Biochemist: A lone tryptophan sits among the helices and loops of this site on our target, POP5, a ribonuclease P/MRP subunit from Hypocreales. The binder is a nanobody, and both chains are numbered sequentially.

Target: MVRIKERYLLVNIVYPPEATSRASSKVPDLVVHRQPTIERLTPQALLKAIRTEAALLFGDYGAGALEGHLTVKYLSLATSTFILRCSRAHYQILWASLTFMDRVPVKDGRPCIFRVVRRSLI

Starting nanobody: QVQLQESGGGLVQAGGSLRLSCAASGTIHNIKMMGWYRQAPGKERELVAGINSRGDILYADSVKGRFTISRDNAKNTVYLQMNSLKPEDTAVYYCAVLQPSSGDYDDVALYWGQGTQVTVSS

Computed backbone of the complex, before any changes:
């Protein structure tokens, strides 16, 4: 049996600091600053946005490369965390697409960063 | 409309260096990415390097370790330092900006400069 090599990516949705008056005092040192995602982001919306970004950056090749093997294995809005599965061959297209996405991909989504924090082969 | 002006192309011998510059002017919205694409004769345009407003950077595998992208956010200017040039780097290099087509973020598009020729002789 031929094994298809795949990668799993753990991705955090990171929200940049907001200018607020309450942020005038001491910043907690290493306390976790993960904010929940209040937008109603679905796995389907996430996949569509990633494929759209790939098409913008790489044309039809990029969109086609992510088709069929890209799936959302886990999405938690409470922790702003999701897990993607993709083929090993197309990992770099996926990583580029996530790097240049800058908002939660819903109507009126907040500015954010999609930071890949862990990847593994299976 | 956003206008992009490239400079710095030319003829150089293999092993040499060139530095490309590109300034964006005109109608500028929230720029998601500035970058460089290249197109050799008979080939499709390919992404060489991209950088976002936070300094996150992507390189094509073929140029990693040889090319360096940087950005001056105040001047909306992106640079590509190209070292250890090879004949296969010969192409028209296009500056590109990824931004909304209007202030409402309805349509994000990739905008192009006119291109600058880079020729690497053996």
């Amino acid at each position: 049996m031929v094994r298809i090599k795949e990668r799993y990516l753990l991705v955090n949705i990171v929200y940049p600091p907001e200018a607020t008056s309450r942020a005038s005092s001491k910043v907690p040192d290493l306390v976790v600053h993960r904010q929940p995602t209040i937008e109603r982001l679905t796995p389907q919306a996430l996949l569509k946005a990633i494929r759209t970004e790939a098409a913008l950056l790489f044309g039809d090749y990029g969109a086609g490369a992510l088709e069929g093997h890209l799936t959302v294995k886990y999405l938690s809005l409470a922790t702003s965390t999701f897990i993607l599965r993709c083929s090993r061959a197309h990992y770099q297209i996926l990583w580029a697409s996530l790097t240049f996405m800058d908002r939660v991909p819903v109507k009126d989504g907040r500015p954010c960063i999609f930071r890949v924090v862990r990847r593994s082969l299976i | 409309q956003v206008q992009l002006q490239e400079s710095g192309g030319g003829l150089v011998q293999a092993g040499g260096s060139l530095r490309l510059s590109c300034a964006a002017s005109g109608t500028i919205h929230n720029i998601k990415m500035m970058g460089w694409y290249r197109q050799a004769p008979g080939k499709e345009r390919e992404l060489v390097a991209g950088i976002n407003s936070r300094g996150d950077i992507l390189y094509a595998d073929s140029v990693k370790g040889r090319f360096t992208i940087s950005r001056d956010n105040a001047k909306n200017t992106v640079y590509l330092q190209m070292n250890s040039l090879k004949p296969e780097d010969t192409a028209v290099y296009y500056c590109a900006v990824l931004q909304p087509s209007s202030g409402d973020y309805d349509d994000v598009a990739l905008y192009w400069g006119q291109g600058t020729q880079v020729t690497v002789s053996s």

Structural biologist: Every structure and binding effect here is a computed estimate, not a measurement. Each mutant is compared with its parent, the best design so far.

Biochemist: After D104Y and L110K in CDR3, does the nanobody bind more or less avidly?

Structural biologist: More avidly, the prediction says, so this becomes the parent. Asp104 had no steady partner, whereas Tyr104 lies against target Lys107. Leu110 only grazed target Leu56, whereas Lys110 hydrogen-bonds to its backbone. Binder Tyr105 also settles onto target Ala49 and Pro105. Either change could be responsible.

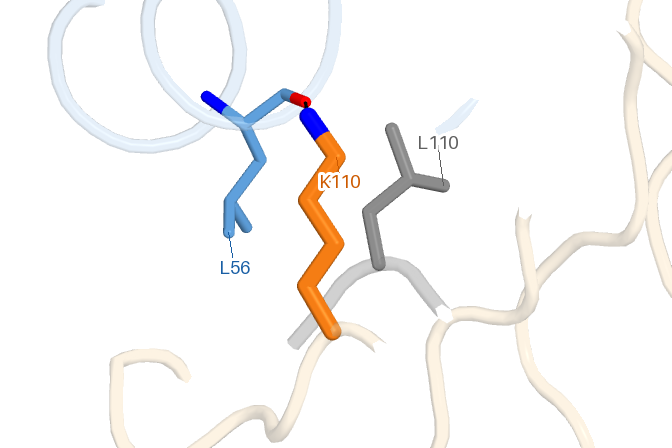
L110K beside target Leu56, with the old side chain gray, the new one orange and the target blue. Dashes in these pictures mark polar contacts in a single prediction; only those that persist from model to model count as bonds in the text.

Biochemist: Rate N52Q in CDR2 with G103F in CDR3: helps, hurts or neutral?

Structural biologist: Hurts badly, as modelled. Gln52 keeps the contact with target Phe100 and adds a backbone hydrogen bond there. But Phe103 finds no partner, and binder Tyr104 and Tyr105 lose their grip, suggesting that CDR3 is displaced.

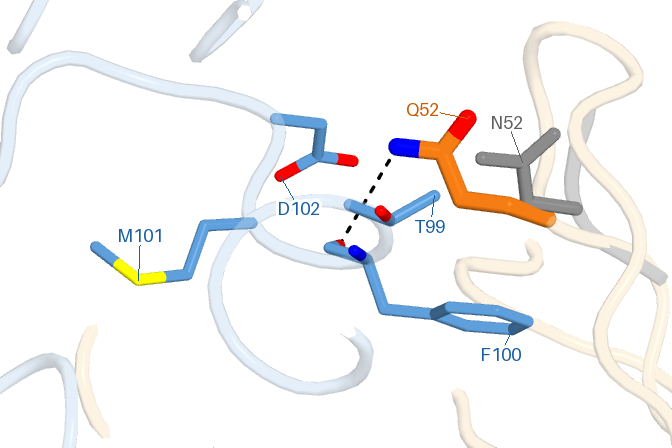
N52Q near target Thr99 and Phe100.

Biochemist: How does a mutant with K32R in CDR1, plus N52T, R54Y and D56Y, compare with the parent?

Structural biologist: It is predicted to bind far worse. Arg32 keeps the salt bridges to target Glu53 and Asp102, and both new tyrosines reach target Ile113. However, hydrogen bonds from binder positions 32 and 54 to the backbone of target Phe100 and Thr99 vanish. Nonpolar contact may be a poor substitute.

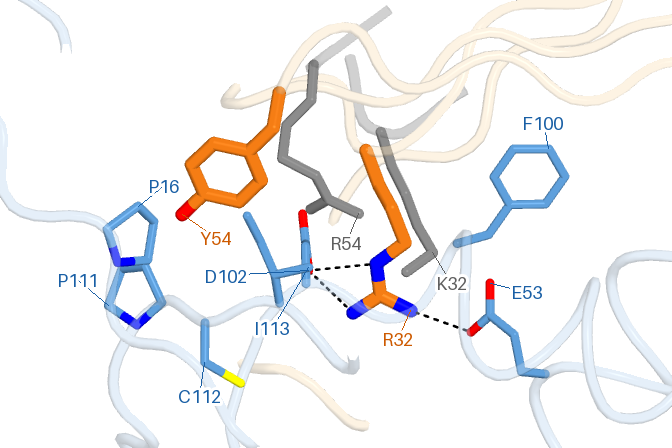
R54Y and K32R near target Glu53, Asp102 and Ile113.

Biochemist: Do N52T, R54K, L58M and Y105F disrupt association?

Structural biologist: Yes, severely, in the prediction. The parent's residues touch target Phe100, Thr99, Ala96 and Pro105, among others. The mutant cannot be placed reliably, so contacts cannot single out a culprit.

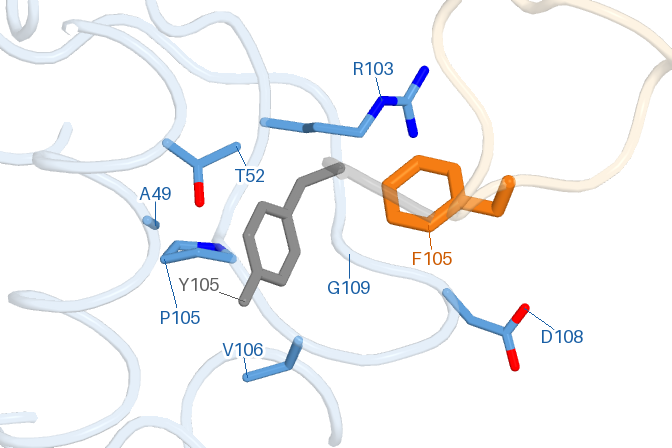
Y105F overlaid on the parent's pose, near target Ala49 and Pro105.

Biochemist: With K32R and G50F, is binding more or less avid?

Structural biologist: Less avid, by the calculation. In CDR2, Phe50 reaches target Leu57 and Phe100, where glycine hardly made contact. But framework Tyr37 stops leaning on Leu57, and Arg32 retains only the bridge to target Glu53. The ring may crowd its neighbours.

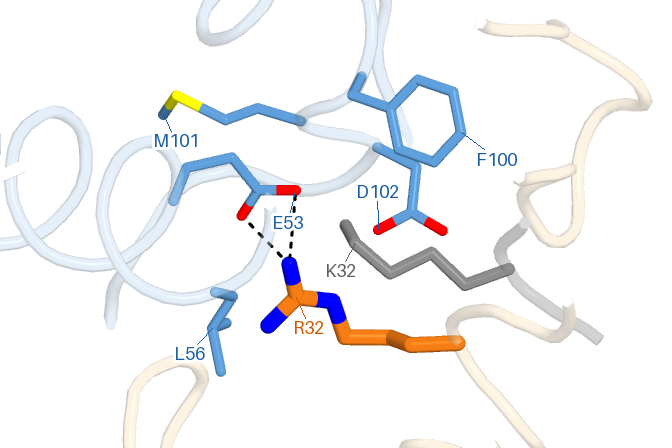
K32R near target Glu53 and Asp102.

Biochemist: How would you rate G50F with Y105N?

Structural biologist: The pair is expected to hurt greatly. Phe50 again meets target Phe100, but Asn105 gives up the tyrosine's contacts with target Ala49, Arg103 and Pro105. A small polar group probably cannot cover that patch.

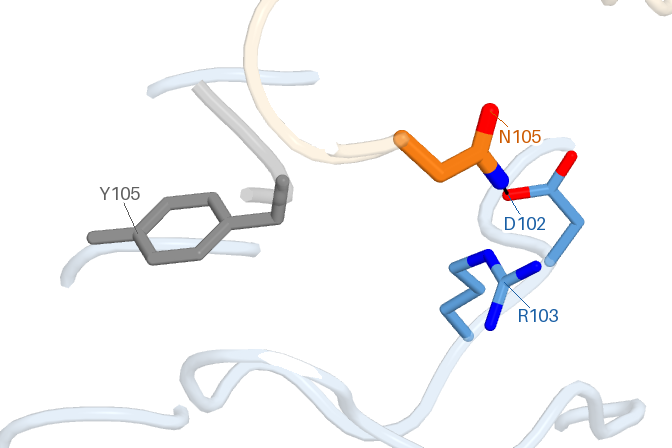
Y105N near target Asp102 and Arg103, with the parent overlaid on the mutant's pose.

Biochemist: How do N52T and, in CDR3, V108T fare against the parent?

Structural biologist: Much worse, computationally. Asn52 rested on target Phe100 and Val108 on target Leu56. With the threonines no dependable arrangement emerges, leaving the cause open.

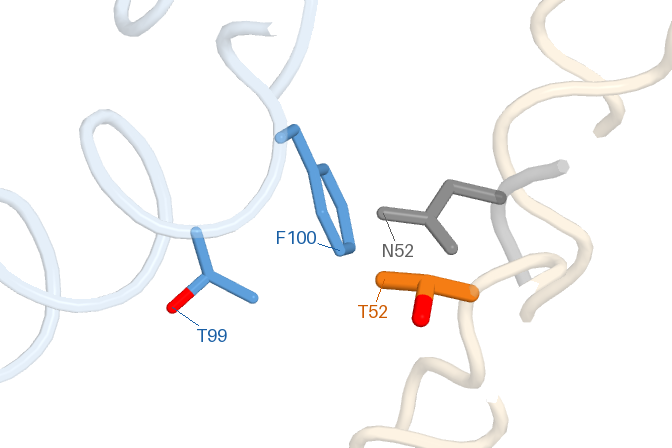
N52T near target Thr99 and Phe100.

Biochemist: Is association disrupted by K32A and Y105V?

Structural biologist: Yes, the predicted loss is large, and the docking is uncertain. Alanine cannot bridge to target Glu53 and Asp102, and valine lacks the ring that covered target Ala49 and Pro105. Either loss could matter.

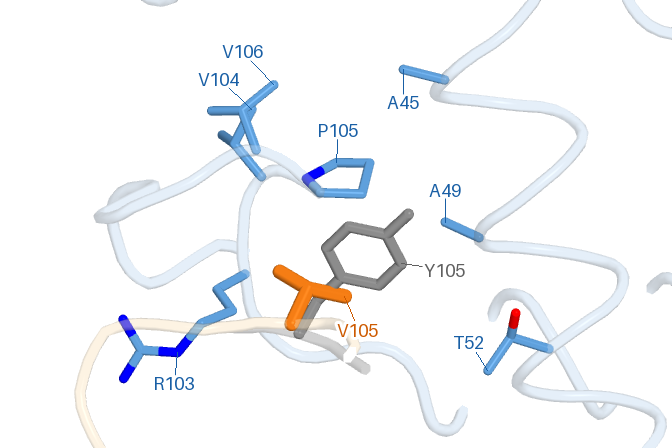
Y105V near target Ala49 and Pro105.

Biochemist: Do K32R and G103R make binding more or less avid?

Structural biologist: More avid, in the model, and both carry forward. Arg32 keeps the lysine's salt bridges. Where glycine only brushed target Asp108, binder Arg103 forms a salt bridge and a backbone hydrogen bond, despite the like charge of target Lys107 nearby. I suspect that pairing drives the gain, though it isn't isolated.

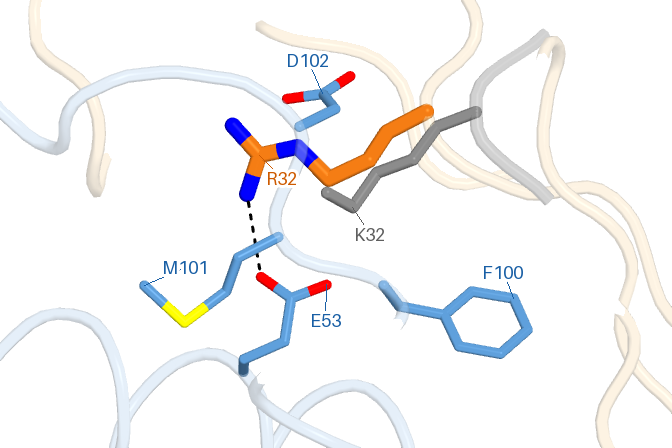
K32R beside target Glu53, Phe100 and Asp102.

Biochemist: What is your rating for R32K, R103G, Y105W and K110V?

Structural biologist: They are predicted to hurt a lot. Lys32 keeps its bridges, and Trp105 spreads over target Lys48, Ala49, Thr52, Pro105 and Val106. But Gly103 forfeits the salt bridge to target Asp108, and Val110 cannot hydrogen-bond to the backbone of target Leu56. Those losses plausibly dominate.

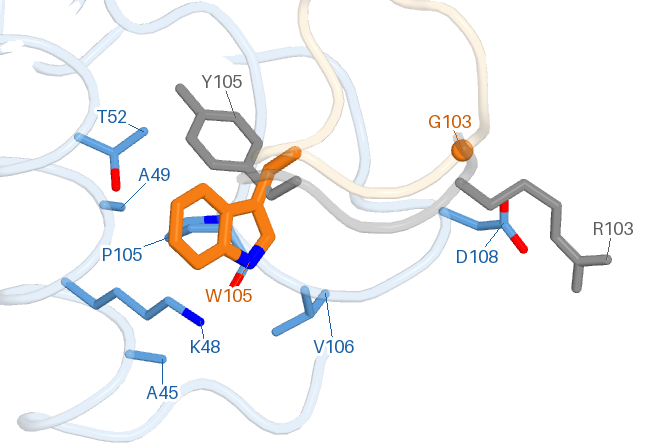
Y105W and R103G near target Ala49, Pro105 and Asp108.

Biochemist: How does I51L with N52I, both in CDR2, compare?

Structural biologist: Its computed binding is far worse. Ile51 skimmed target Phe100 and Asn52 lay against it, but the mutant has no trustworthy placement. Every replacement of Asn52 has accompanied a large drop, though never as a lone change.

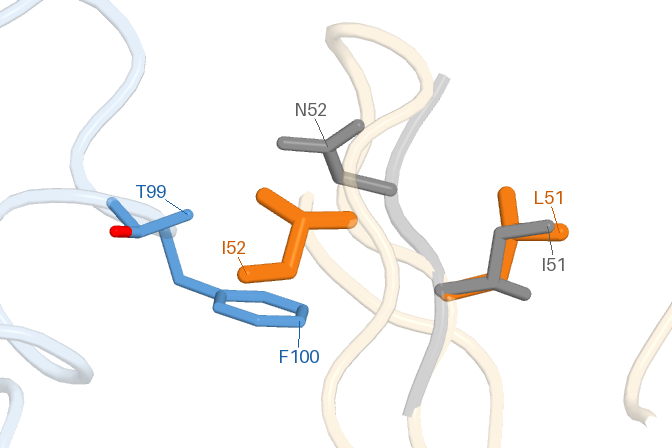
N52I and I51L overlaid on the parent's pose, beside target Thr99 and Phe100.

Biochemist: Do R32K and, in CDR3, D106S disrupt association?

Structural biologist: No, it looks about the same in the prediction, and the parent stays. Lys32 still bridges target Glu53 and Asp102. Ser106 loses the aspartate's salt bridge to target Lys48, while binder Tyr105 gains a hydrogen bond to Glu53. The Lys48 bridge seems dispensable.

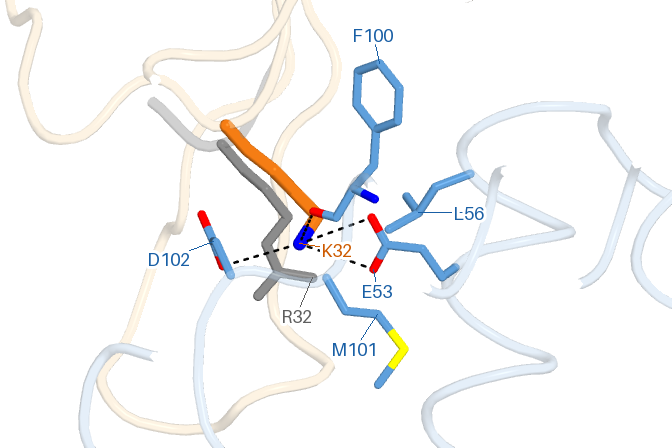
R32K near target Glu53 and Asp102.

Biochemist: After Y105S and D106P, more avid or less?

Structural biologist: Less, the model suggests. Pro106 trades the bridge to target Lys48 for contact with target Pro105, Val106 and Lys107. Ser105 holds nothing steadily, and binder Arg103 loses its backbone bond to target Asp108. Losing the ring while stiffening the loop may unseat CDR3.

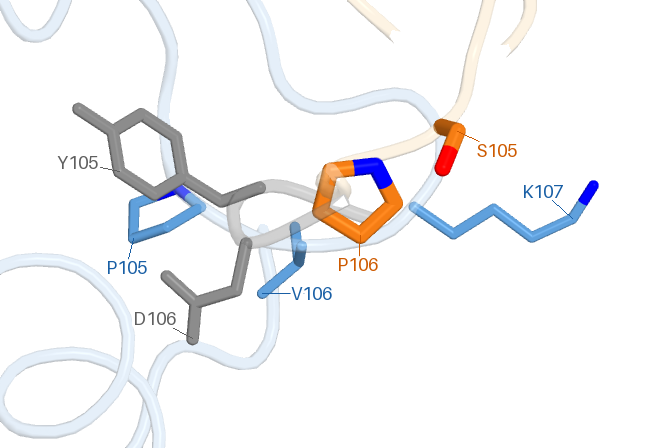
Y105S and D106P near target Pro105, Val106 and Lys107, with the parent overlaid on the mutant's pose.

Biochemist: Rate N30G and M33F in CDR1, together with Y105W and V108N.

Structural biologist: They help, as predicted here, giving a new parent. Phe33 adds target Leu57 to the methionine's contact with Phe100. Trp105 keeps target Ala49 and Pro105, exchanging Met101 and Arg103 for Thr52 and Val106. Asn108 still meets target Leu56, and position 30 remains without a partner. Binder Ser101 gains hydrogen bonds to target Asp102, while the bridge to target Lys48 goes. The rings probably fill the surface better, but the four changes share the credit.

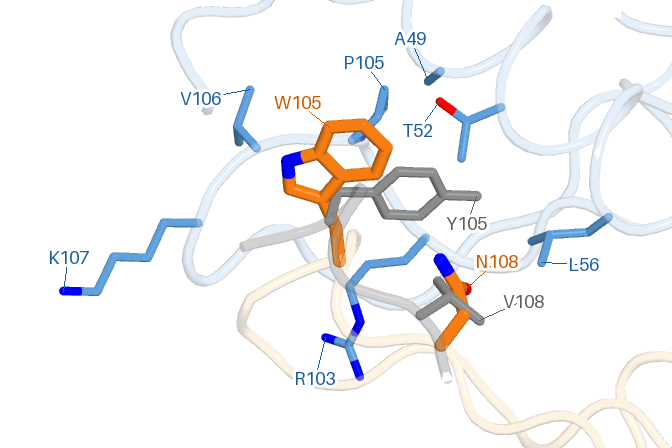
Y105W and V108N near target Thr52, Leu56 and Pro105.

Biochemist: Following F33I and W105F, how does binding compare?

Structural biologist: It is modelled as worse. Ile33 keeps target Phe100 but loses Leu57, and Phe105 retains only target Pro105. Binder Ser101 also lets go of target Asp102. Side-chain size seems to matter as well as hydrophobicity.

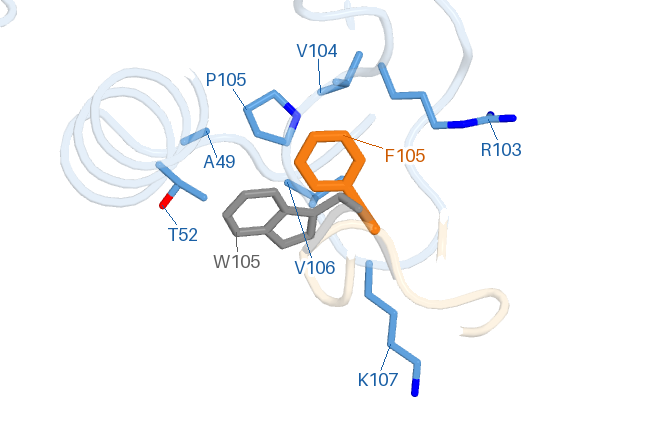
W105F near target Ala49, Thr52 and Pro105.

Biochemist: Would D56S and Y59S in CDR2 disrupt association?

Structural biologist: Yes, it is expected to weaken. Ser56 scarcely reaches target Thr99, where the aspartate rested, and position 59 loses its backbone hydrogen bond to target Gln92. The bonds from binder Ser101 to target Asp102 disappear too, so the effect may spread beyond CDR2.

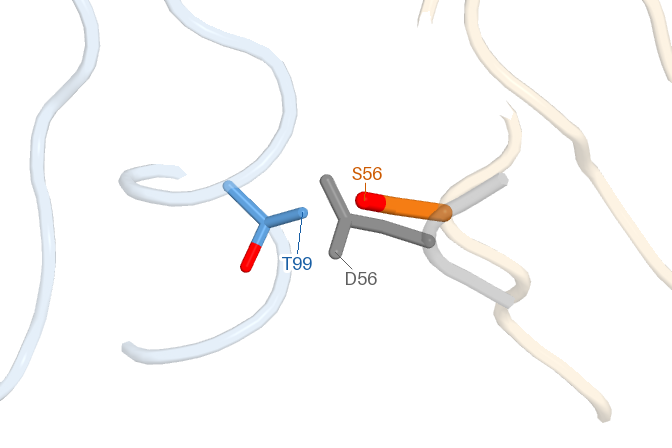
D56S beside target Thr99.

Biochemist: With L58K and R103E, is binding more or less avid?

Structural biologist: Far less avid, by prediction, and the nanobody shifts position. Lys58 leaves target Gln92, Trp95 and Ala96, which the leucine covered, and Glu103 loses the arginine's bonds to target Asp108. A charge on a hydrophobic patch and an acid facing an acid are both plausible causes.

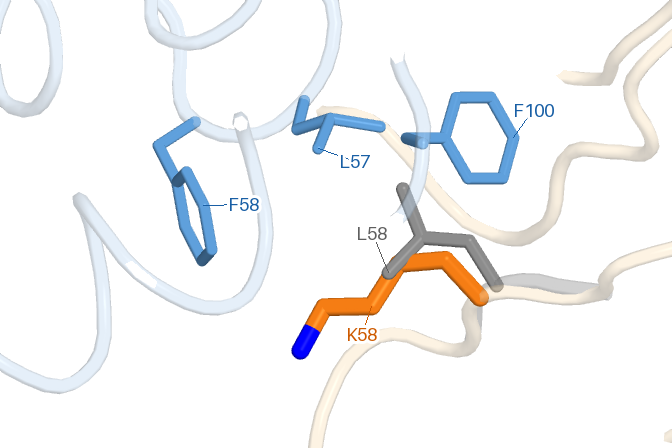
L58K near target Leu57, Phe58 and Phe100, with the parent overlaid on the mutant's pose.

Biochemist: Which design is best overall?

Structural biologist: The one carrying N30G, K32R, M33F, G103R, D104Y, Y105W, V108N and L110K. It is predicted to bind far better than the start, with a confidently modelled interface.

Final nanobody: QVQLQESGGGLVQAGGSLRLSCAASGTIHGIRFMGWYRQAPGKERELVAGINSRGDILYADSVKGRFTISRDNAKNTVYLQMNSLKPEDTAVYYCAVLQPSSRYWDDNAKYWGQGTQVTVSS

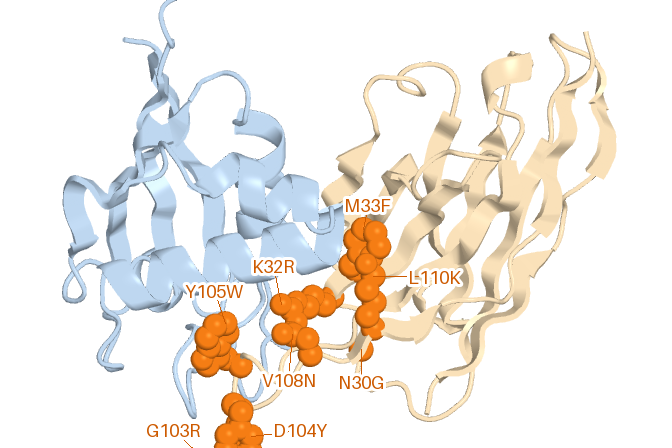
The final complex, with the target pale blue, the binder pale orange and side chains that differ from the start as orange spheres.

Biochemist: So what does this target want from a binder?

Structural biologist: The predictions favor hydrophobic cover over target Leu57, Phe58, Trp95 and Phe100, supplied by binder Phe33 and Leu58, with Asn52 retained beside Phe100. They also favor a large aromatic at binder position 105, with tryptophan in the best design, against target Ala49, Thr52, Pro105 and Val106, and Tyr104 against target Lys107.

Around these, they favor lysine or arginine at binder position 32 for target Glu53 and Asp102, and arginine at 103 for target Asp108. Binder Tyr37, Arg54 and Lys110 supply hydrogen bonds to the target's backbone.

They disfavor small residues at binder position 105, phenylalanine at 50, lysine at 58, an acid at 103 and replacing Asn52. Since changes always came in groups, each single-position preference remains an inference.